The target was a SnoaL-like domain-containing protein from Thioalkalivibrio. The site addressed by the binder, a nanobody, combined a helical surface with neighbouring loops and strands.

Target sequence: MNQDNHAREIALQWIDAVERTARALDHPAHMDLVSKRVRVLGIPGFEAIGYDDWFRQCEHEFKDGVLKDVSYTGLRMRAATDRQIMFQTVERVEANDGTVIRRGLEVVLDKEPDGQWRVLQQRIMPDHEAMHYGLLDAGSSS

Starting nanobody: EVQLVESGGGVVQPGGSLRLSCVASRIPASLLIMAWYRQTPGNQRDWLATIIFYEPEKYADSVKGRFTVSRDNAKNTVYLQMNSLRPEDTALYYCRDFWNGYWGQGTLVTVSS

Numbering is sequential along each chain and follows no antibody scheme. Initially, CDR2 lay against the target loop around Phe46 and the helix bearing Arg56, while CDR3 reached target Glu61, Ile101 and Arg103. All structures and effects came from comparing computed models, and none was measured. Each trial was judged against the incumbent, the best design up to that point.

The first trial combined p.Lys58Asp and p.Tyr102Lys. In CDR2, Lys58 had rested on target Gly45 and Phe46, and in CDR3, Tyr102 had covered target Thr99 and Ile101. Predicted affinity declined steeply from that of the starting design, which was retained. The variant could not be placed reliably on the target, leaving no contacts to explain the loss or assign it to either mutation.

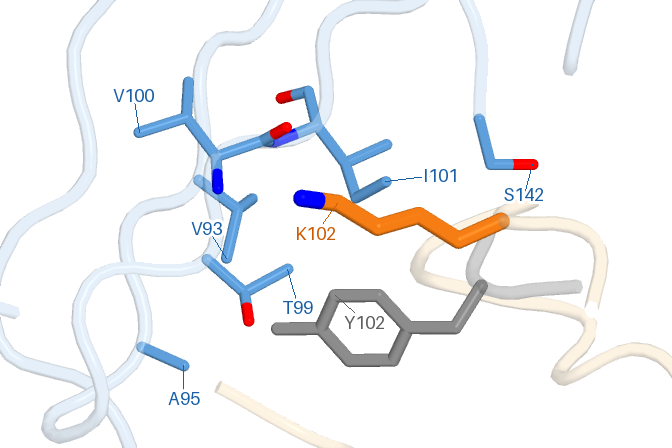
The p.Tyr102Lys site, with the variant laid onto the earlier pose, showing the old side chain in gray, the new in orange and target residues including Thr99 and Ile101 in blue. Dashes in these pictures mark polar contacts in a single prediction; a bond that most other predictions lack is treated as absent in the text.

The second trial, p.Asn100Arg, replaced a CDR3 residue hydrogen-bonded to target Glu61. Modelled binding was greatly enhanced, and the mutant became the incumbent. Arg100 formed salt bridges with target Glu61 and Glu91, while binder Arg26 and Leu31 gained backbone hydrogen bonds to target His60 and Gln57, respectively. A long, positively charged side chain probably suited these acidic residues better than a short, neutral amide.

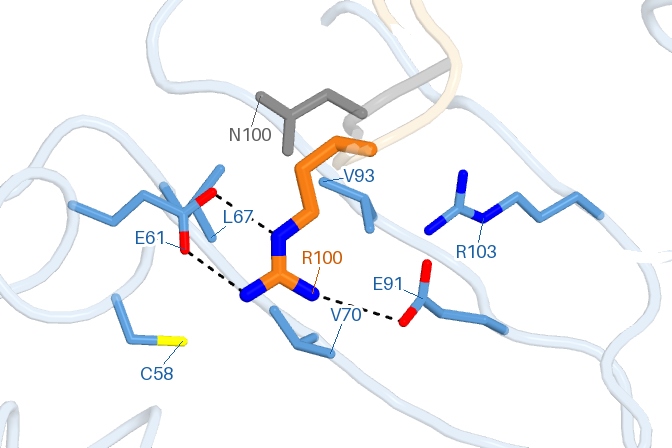
The p.Asn100Arg site with target Glu61, Glu91 and Val93.

The third trial paired p.Arg100His with p.Tyr102Met, replacing the salt-bridging arginine and a tyrosine that lay against target Ala95, Thr99 and Ile101. The pair was predicted to render the binder far less potent at binding than the incumbent, and was discarded. The pose shifted, with His100 hydrogen-bonding to target Glu61 and touching Ile101, and Met102 meeting target Ile101 and Ser142. Loss of the salt bridges plausibly contributed, although this trial alone could not separate the mutations.

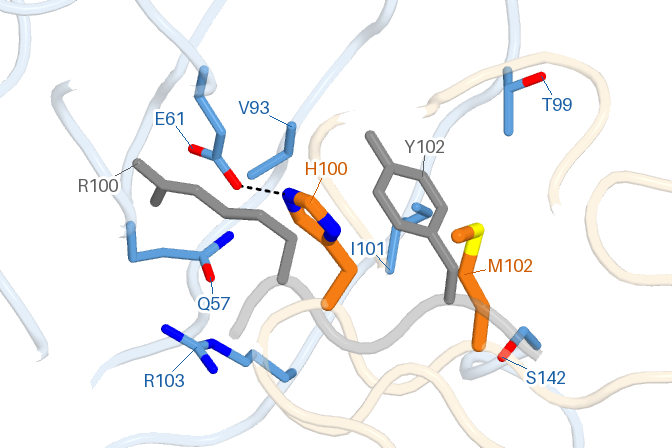
Mutations p.Arg100His and p.Tyr102Met with target Glu61, Ile101 and Ser142.

The fourth trial applied p.Tyr102Met alone, removing the same ring from target Ala95, Thr99 and Ile101. Computed affinity declined, and the incumbent stood. Of those partners, methionine kept only Ile101, suggesting that the broad ring covered the strand surface better. Because the preceding double mutant had fared worse still, its histidine probably carried a cost of its own.

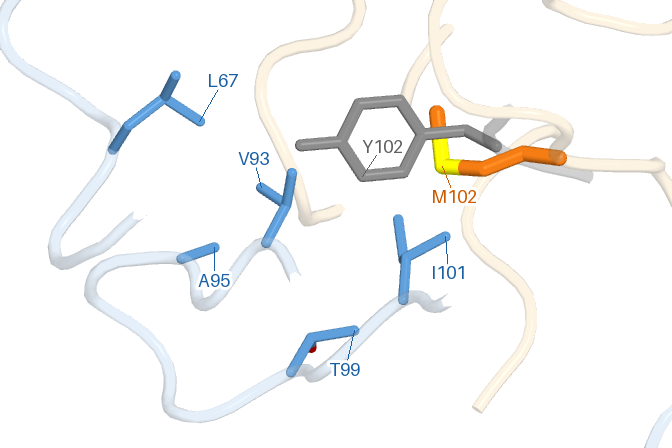
The p.Tyr102Met site with target Ala95, Thr99 and Ile101.

In the fifth trial, p.Ile33Val altered a CDR1 residue packed against target Ile43 and Ile49. Predicted binding was diminished, and the mutation was dropped. Val33 still met target Ile43 but no longer reached Ile49. Being one carbon smaller, it may have filled the space beside these hydrophobic loop residues less well.

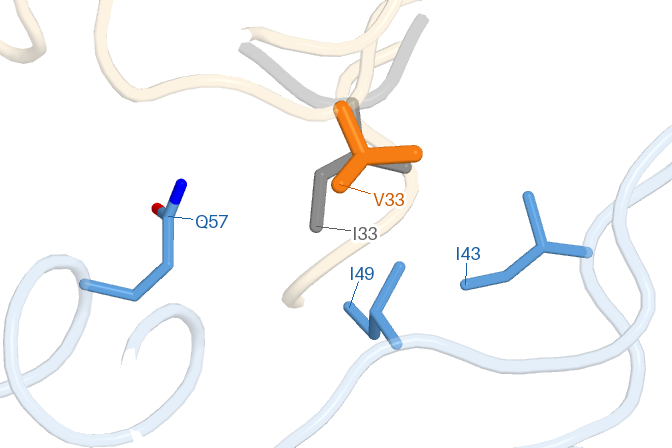
The p.Ile33Val site with target Ile43, Ile49 and Gln57.

The sixth trial combined p.Ile33Leu, at that same contact with target Ile43 and Ile49, and p.Phe53His, where a CDR2 ring had leaned on target Asp53 and Arg56. Together they were predicted to make binding more potent, and both entered the incumbent. Leu33 only grazed target Ile49 and Gln57, whereas His53 hydrogen-bonded to target Asp53. A polar ring may have suited the charged helix while leucine conserved hydrophobic bulk, but neither mutation could be credited separately.

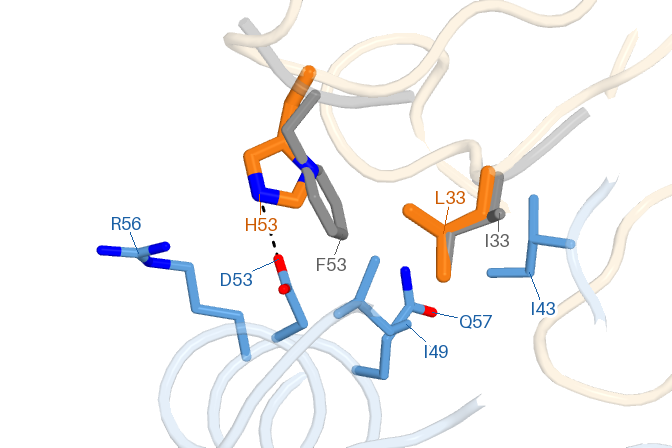
Mutations p.Ile33Leu and p.Phe53His with target Ile43, Ile49, Asp53 and Arg56.

The seventh trial, p.His53Gly, removed the side chain bonded to target Asp53. Predicted affinity showed no appreciable departure from the incumbent, which kept its histidine. Gly53 made no persistent contact, although binder Leu31 now touched target Arg56. The hydrogen bond therefore appeared either dispensable or readily compensated.

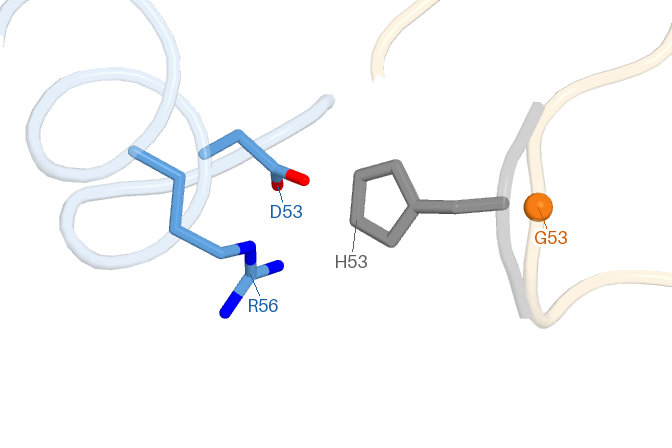
The p.His53Gly site with target Asp53 and Arg56.

In the eighth trial, p.Arg100Thr replaced the arginine that paired with target Glu61 and Glu91 and lay against Val93. Computed binding was greatly diminished, so arginine stayed. Thr100 merely brushed target Glu61, Ile101 and Arg103, presumably lacking both the reach and the charge to engage the glutamates.

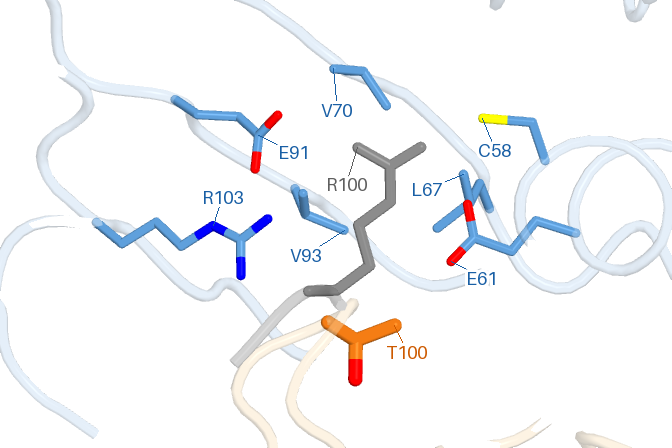
The p.Arg100Thr site with target Glu61, Glu91, Val93 and Arg103.

The ninth trial introduced p.Trp99Met into CDR3. The tryptophan had packed against target Ile49, Trp54 and Gln57, with a hydrogen bond to Glu61 and a backbone bond to Arg103. The mutant was expected to bind far less potently than the incumbent and was set aside. Met99 retained only the contacts with target Gln57 and Arg103, and binder Arg26 and Leu31 lost their backbone bonds. In this setting, methionine apparently could not replace the packing and hydrogen bonding of the indole ring.

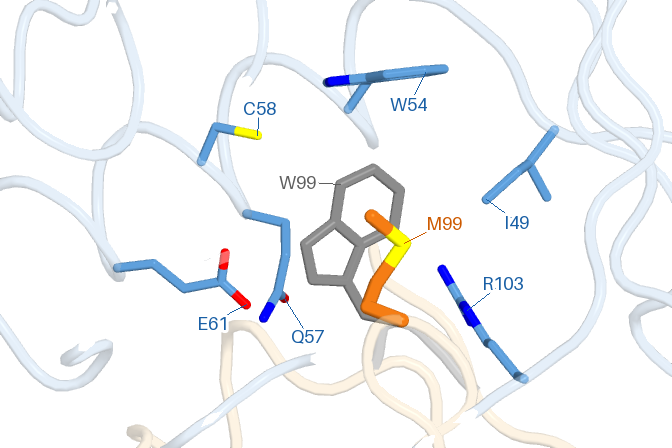
The p.Trp99Met site with target Ile49, Trp54, Gln57 and Glu61.

The tenth trial, p.Tyr54Ser, changed a CDR2 residue that by then had no stable partner on the target. Modelled affinity was essentially unchanged, and the incumbent was kept. Ser54 likewise made no lasting contact, and gains and losses elsewhere seemed to balance. In this pose, the side chain probably contributed little.

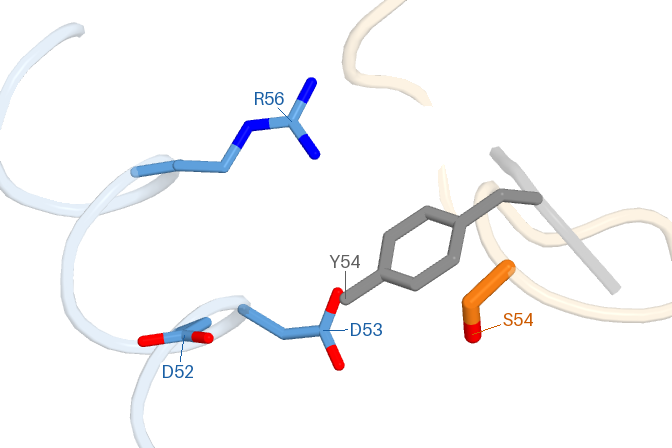
The p.Tyr54Ser site with target Asp52, Asp53 and Arg56.

In the eleventh trial, p.Arg100Asn put the original residue in place of the arginine bridging target Glu61 and Glu91. Predicted binding was sharply diminished, and the reversion was rejected. Asn100 made only glancing contact with target Glu61, Ile101 and Arg103. Together with the histidine and threonine variants, this suggested that polarity alone was insufficient without length and positive charge.

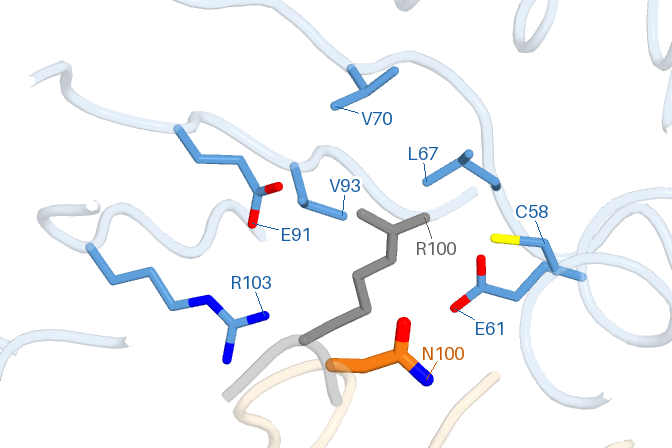
The p.Arg100Asn site with target Glu61, Glu91 and Arg103.

The twelfth trial joined p.Leu32Gly to p.Lys58Arg. Leu32, in CDR1, had lacked a consistent contact, while Lys58 had rested on target Gly45 and Phe46. The pair was predicted to confer more potent binding and was carried forward. Arg58 kept the same partners as lysine. Binder Gly32 and Leu33 formed backbone hydrogen bonds to target His60 and Gln57, respectively, replacing those from binder Arg26 and Leu31. The flexibility of glycine may have let CDR1 settle differently against the helix, though neither mutation was tested alone.

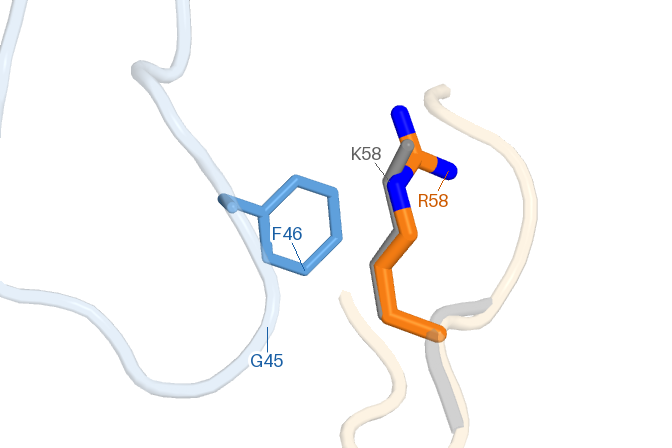
The p.Lys58Arg site with target Gly45 and Phe46, the old binder laid onto the new pose.

The thirteenth trial applied p.Trp99Met to this incumbent, in which the tryptophan touched target Val40, Trp54, Gln57, Arg103 and Ile124. Computed affinity improved, and the mutation was adopted. Met99 packed against target Trp54, Gln57 and Ile124 and kept the backbone bond to Arg103. Binder Asp97 no longer lay near the like-charged target Glu61, but binder Arg100 lost its salt bridge to that glutamate, and binder Arg96 approached the like-charged target Arg103. Unlike in the ninth trial, tryptophan had no hydrogen bond to target Glu61 to forfeit, and a flexible side chain may have fitted the rearranged interface better. These mixed changes only partly explained the reversal.

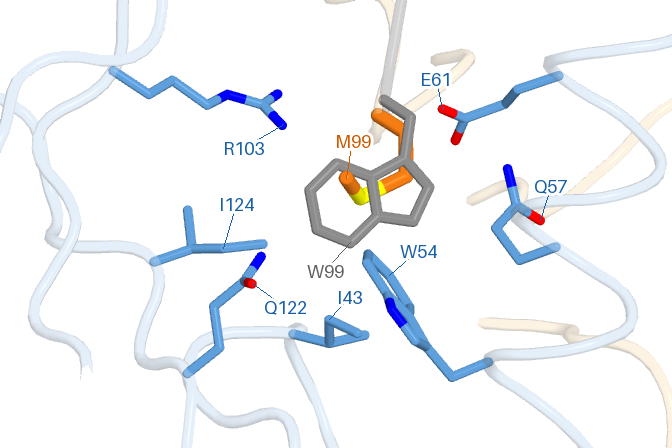
The p.Trp99Met site with target Trp54, Gln57, Arg103 and Ile124.

The fourteenth trial combined p.Ile52Gly and p.Glu55Asp in CDR2. Ile52 had contacted target Phe46, Ile49 and Asp53, while Glu55 had touched target Phe46 and made a backbone bond to the like-charged Asp53. Modelled binding was diminished, and neither mutation was kept. Gly52 scarcely reached target Asp53, whereas Asp55 preserved the contacts of glutamate, including the unfavourable charge pairing. Lost hydrophobic packing at binder position 52 was a plausible cause, though not an isolated one.

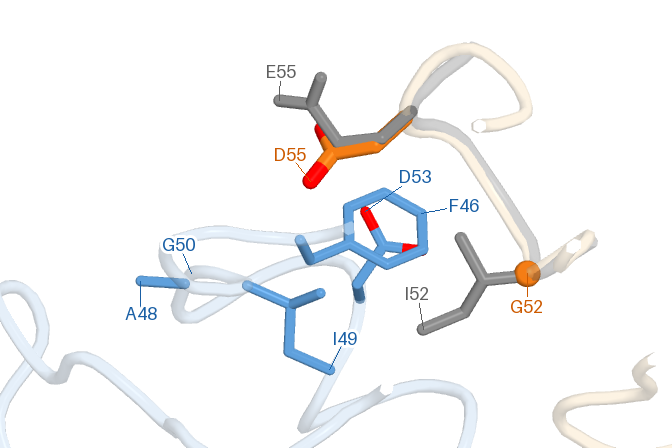
Mutations p.Ile52Gly and p.Glu55Asp with target Phe46, Ile49 and Asp53.

The fifteenth trial paired p.Ile27Val with p.Tyr54Gly. Ile27, in CDR1, had only skimmed target Asp64, while Tyr54 now lay against target Asp52, Asp53 and Arg56, with a backbone bond to Asp53. The variant was predicted to bind less potently, leaving the incumbent in place. Val27 had no regular partner, Gly54 hardly met target Asp53, and binder His53 lost its bonds to target Asp53 and Gln57. The tyrosine, replaceable in the earlier pose, may have come to steady CDR2 on the helix, although an effect of the valine could not be excluded.

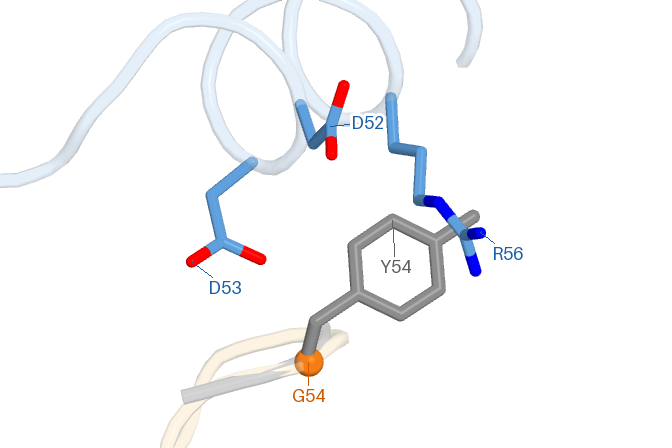
The p.Tyr54Gly site with target Asp52, Asp53 and Arg56.

The best design overall emerged from the thirteenth trial and carried p.Leu32Gly, p.Ile33Leu, p.Phe53His, p.Lys58Arg, p.Trp99Met and p.Asn100Arg. Its interface was modelled with confidence, and its predicted binding far exceeded that of the starting nanobody.

Final sequence: EVQLVESGGGVVQPGGSLRLSCVASRIPASLGLMAWYRQTPGNQRDWLATIIHYEPERYADSVKGRFTVSRDNAKNTVYLQMNSLRPEDTALYYCRDFMRGYWGQGTLVTVSS

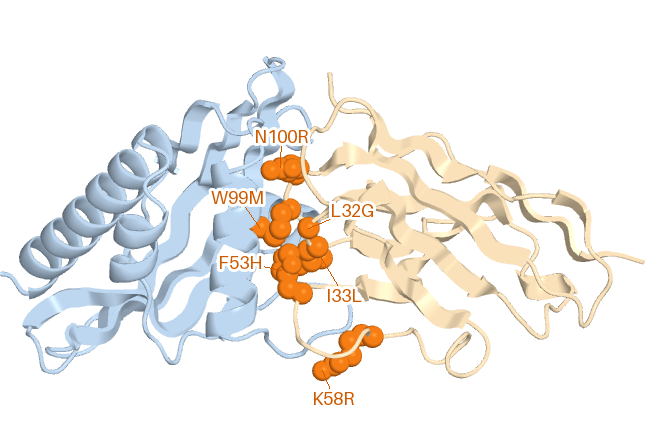
The whole final complex, with the target in pale blue, the binder in pale orange and side chains that differ from the start as orange spheres.

The predictions favoured, above all, a long, positively charged side chain at binder position 100. Arginine initially engaged target Glu61 and Glu91, and in the final model it paired with target Asp64, hydrogen-bonded to His60 and touched Val66. Every variant with a shorter replacement fared much worse. Nearby, binder residues 98 and 99 supplied hydrophobic packing and backbone bonds to target Arg103, with methionine preferred to tryptophan at 99 only once Gly32 and Arg58 were present. Binder position 102 did better with tyrosine than with methionine against the strand surface.

The models also favoured covering the target loop from Ile43 to Ile49 with binder Leu33, Ile52 and Arg58, supported by the untested Trp47 and Thr50, while CDR1 and CDR2 made backbone bonds along the helix. They argued against valine at binder position 33 and, on the weaker evidence of paired mutations, against glycine at 52 or 54, aspartate at 58 and lysine at 102. Binder positions 53 and 54 accepted small residues before CDR1 rearranged but were more closely engaged afterwards, so tolerance in one pose could not be assumed in the next.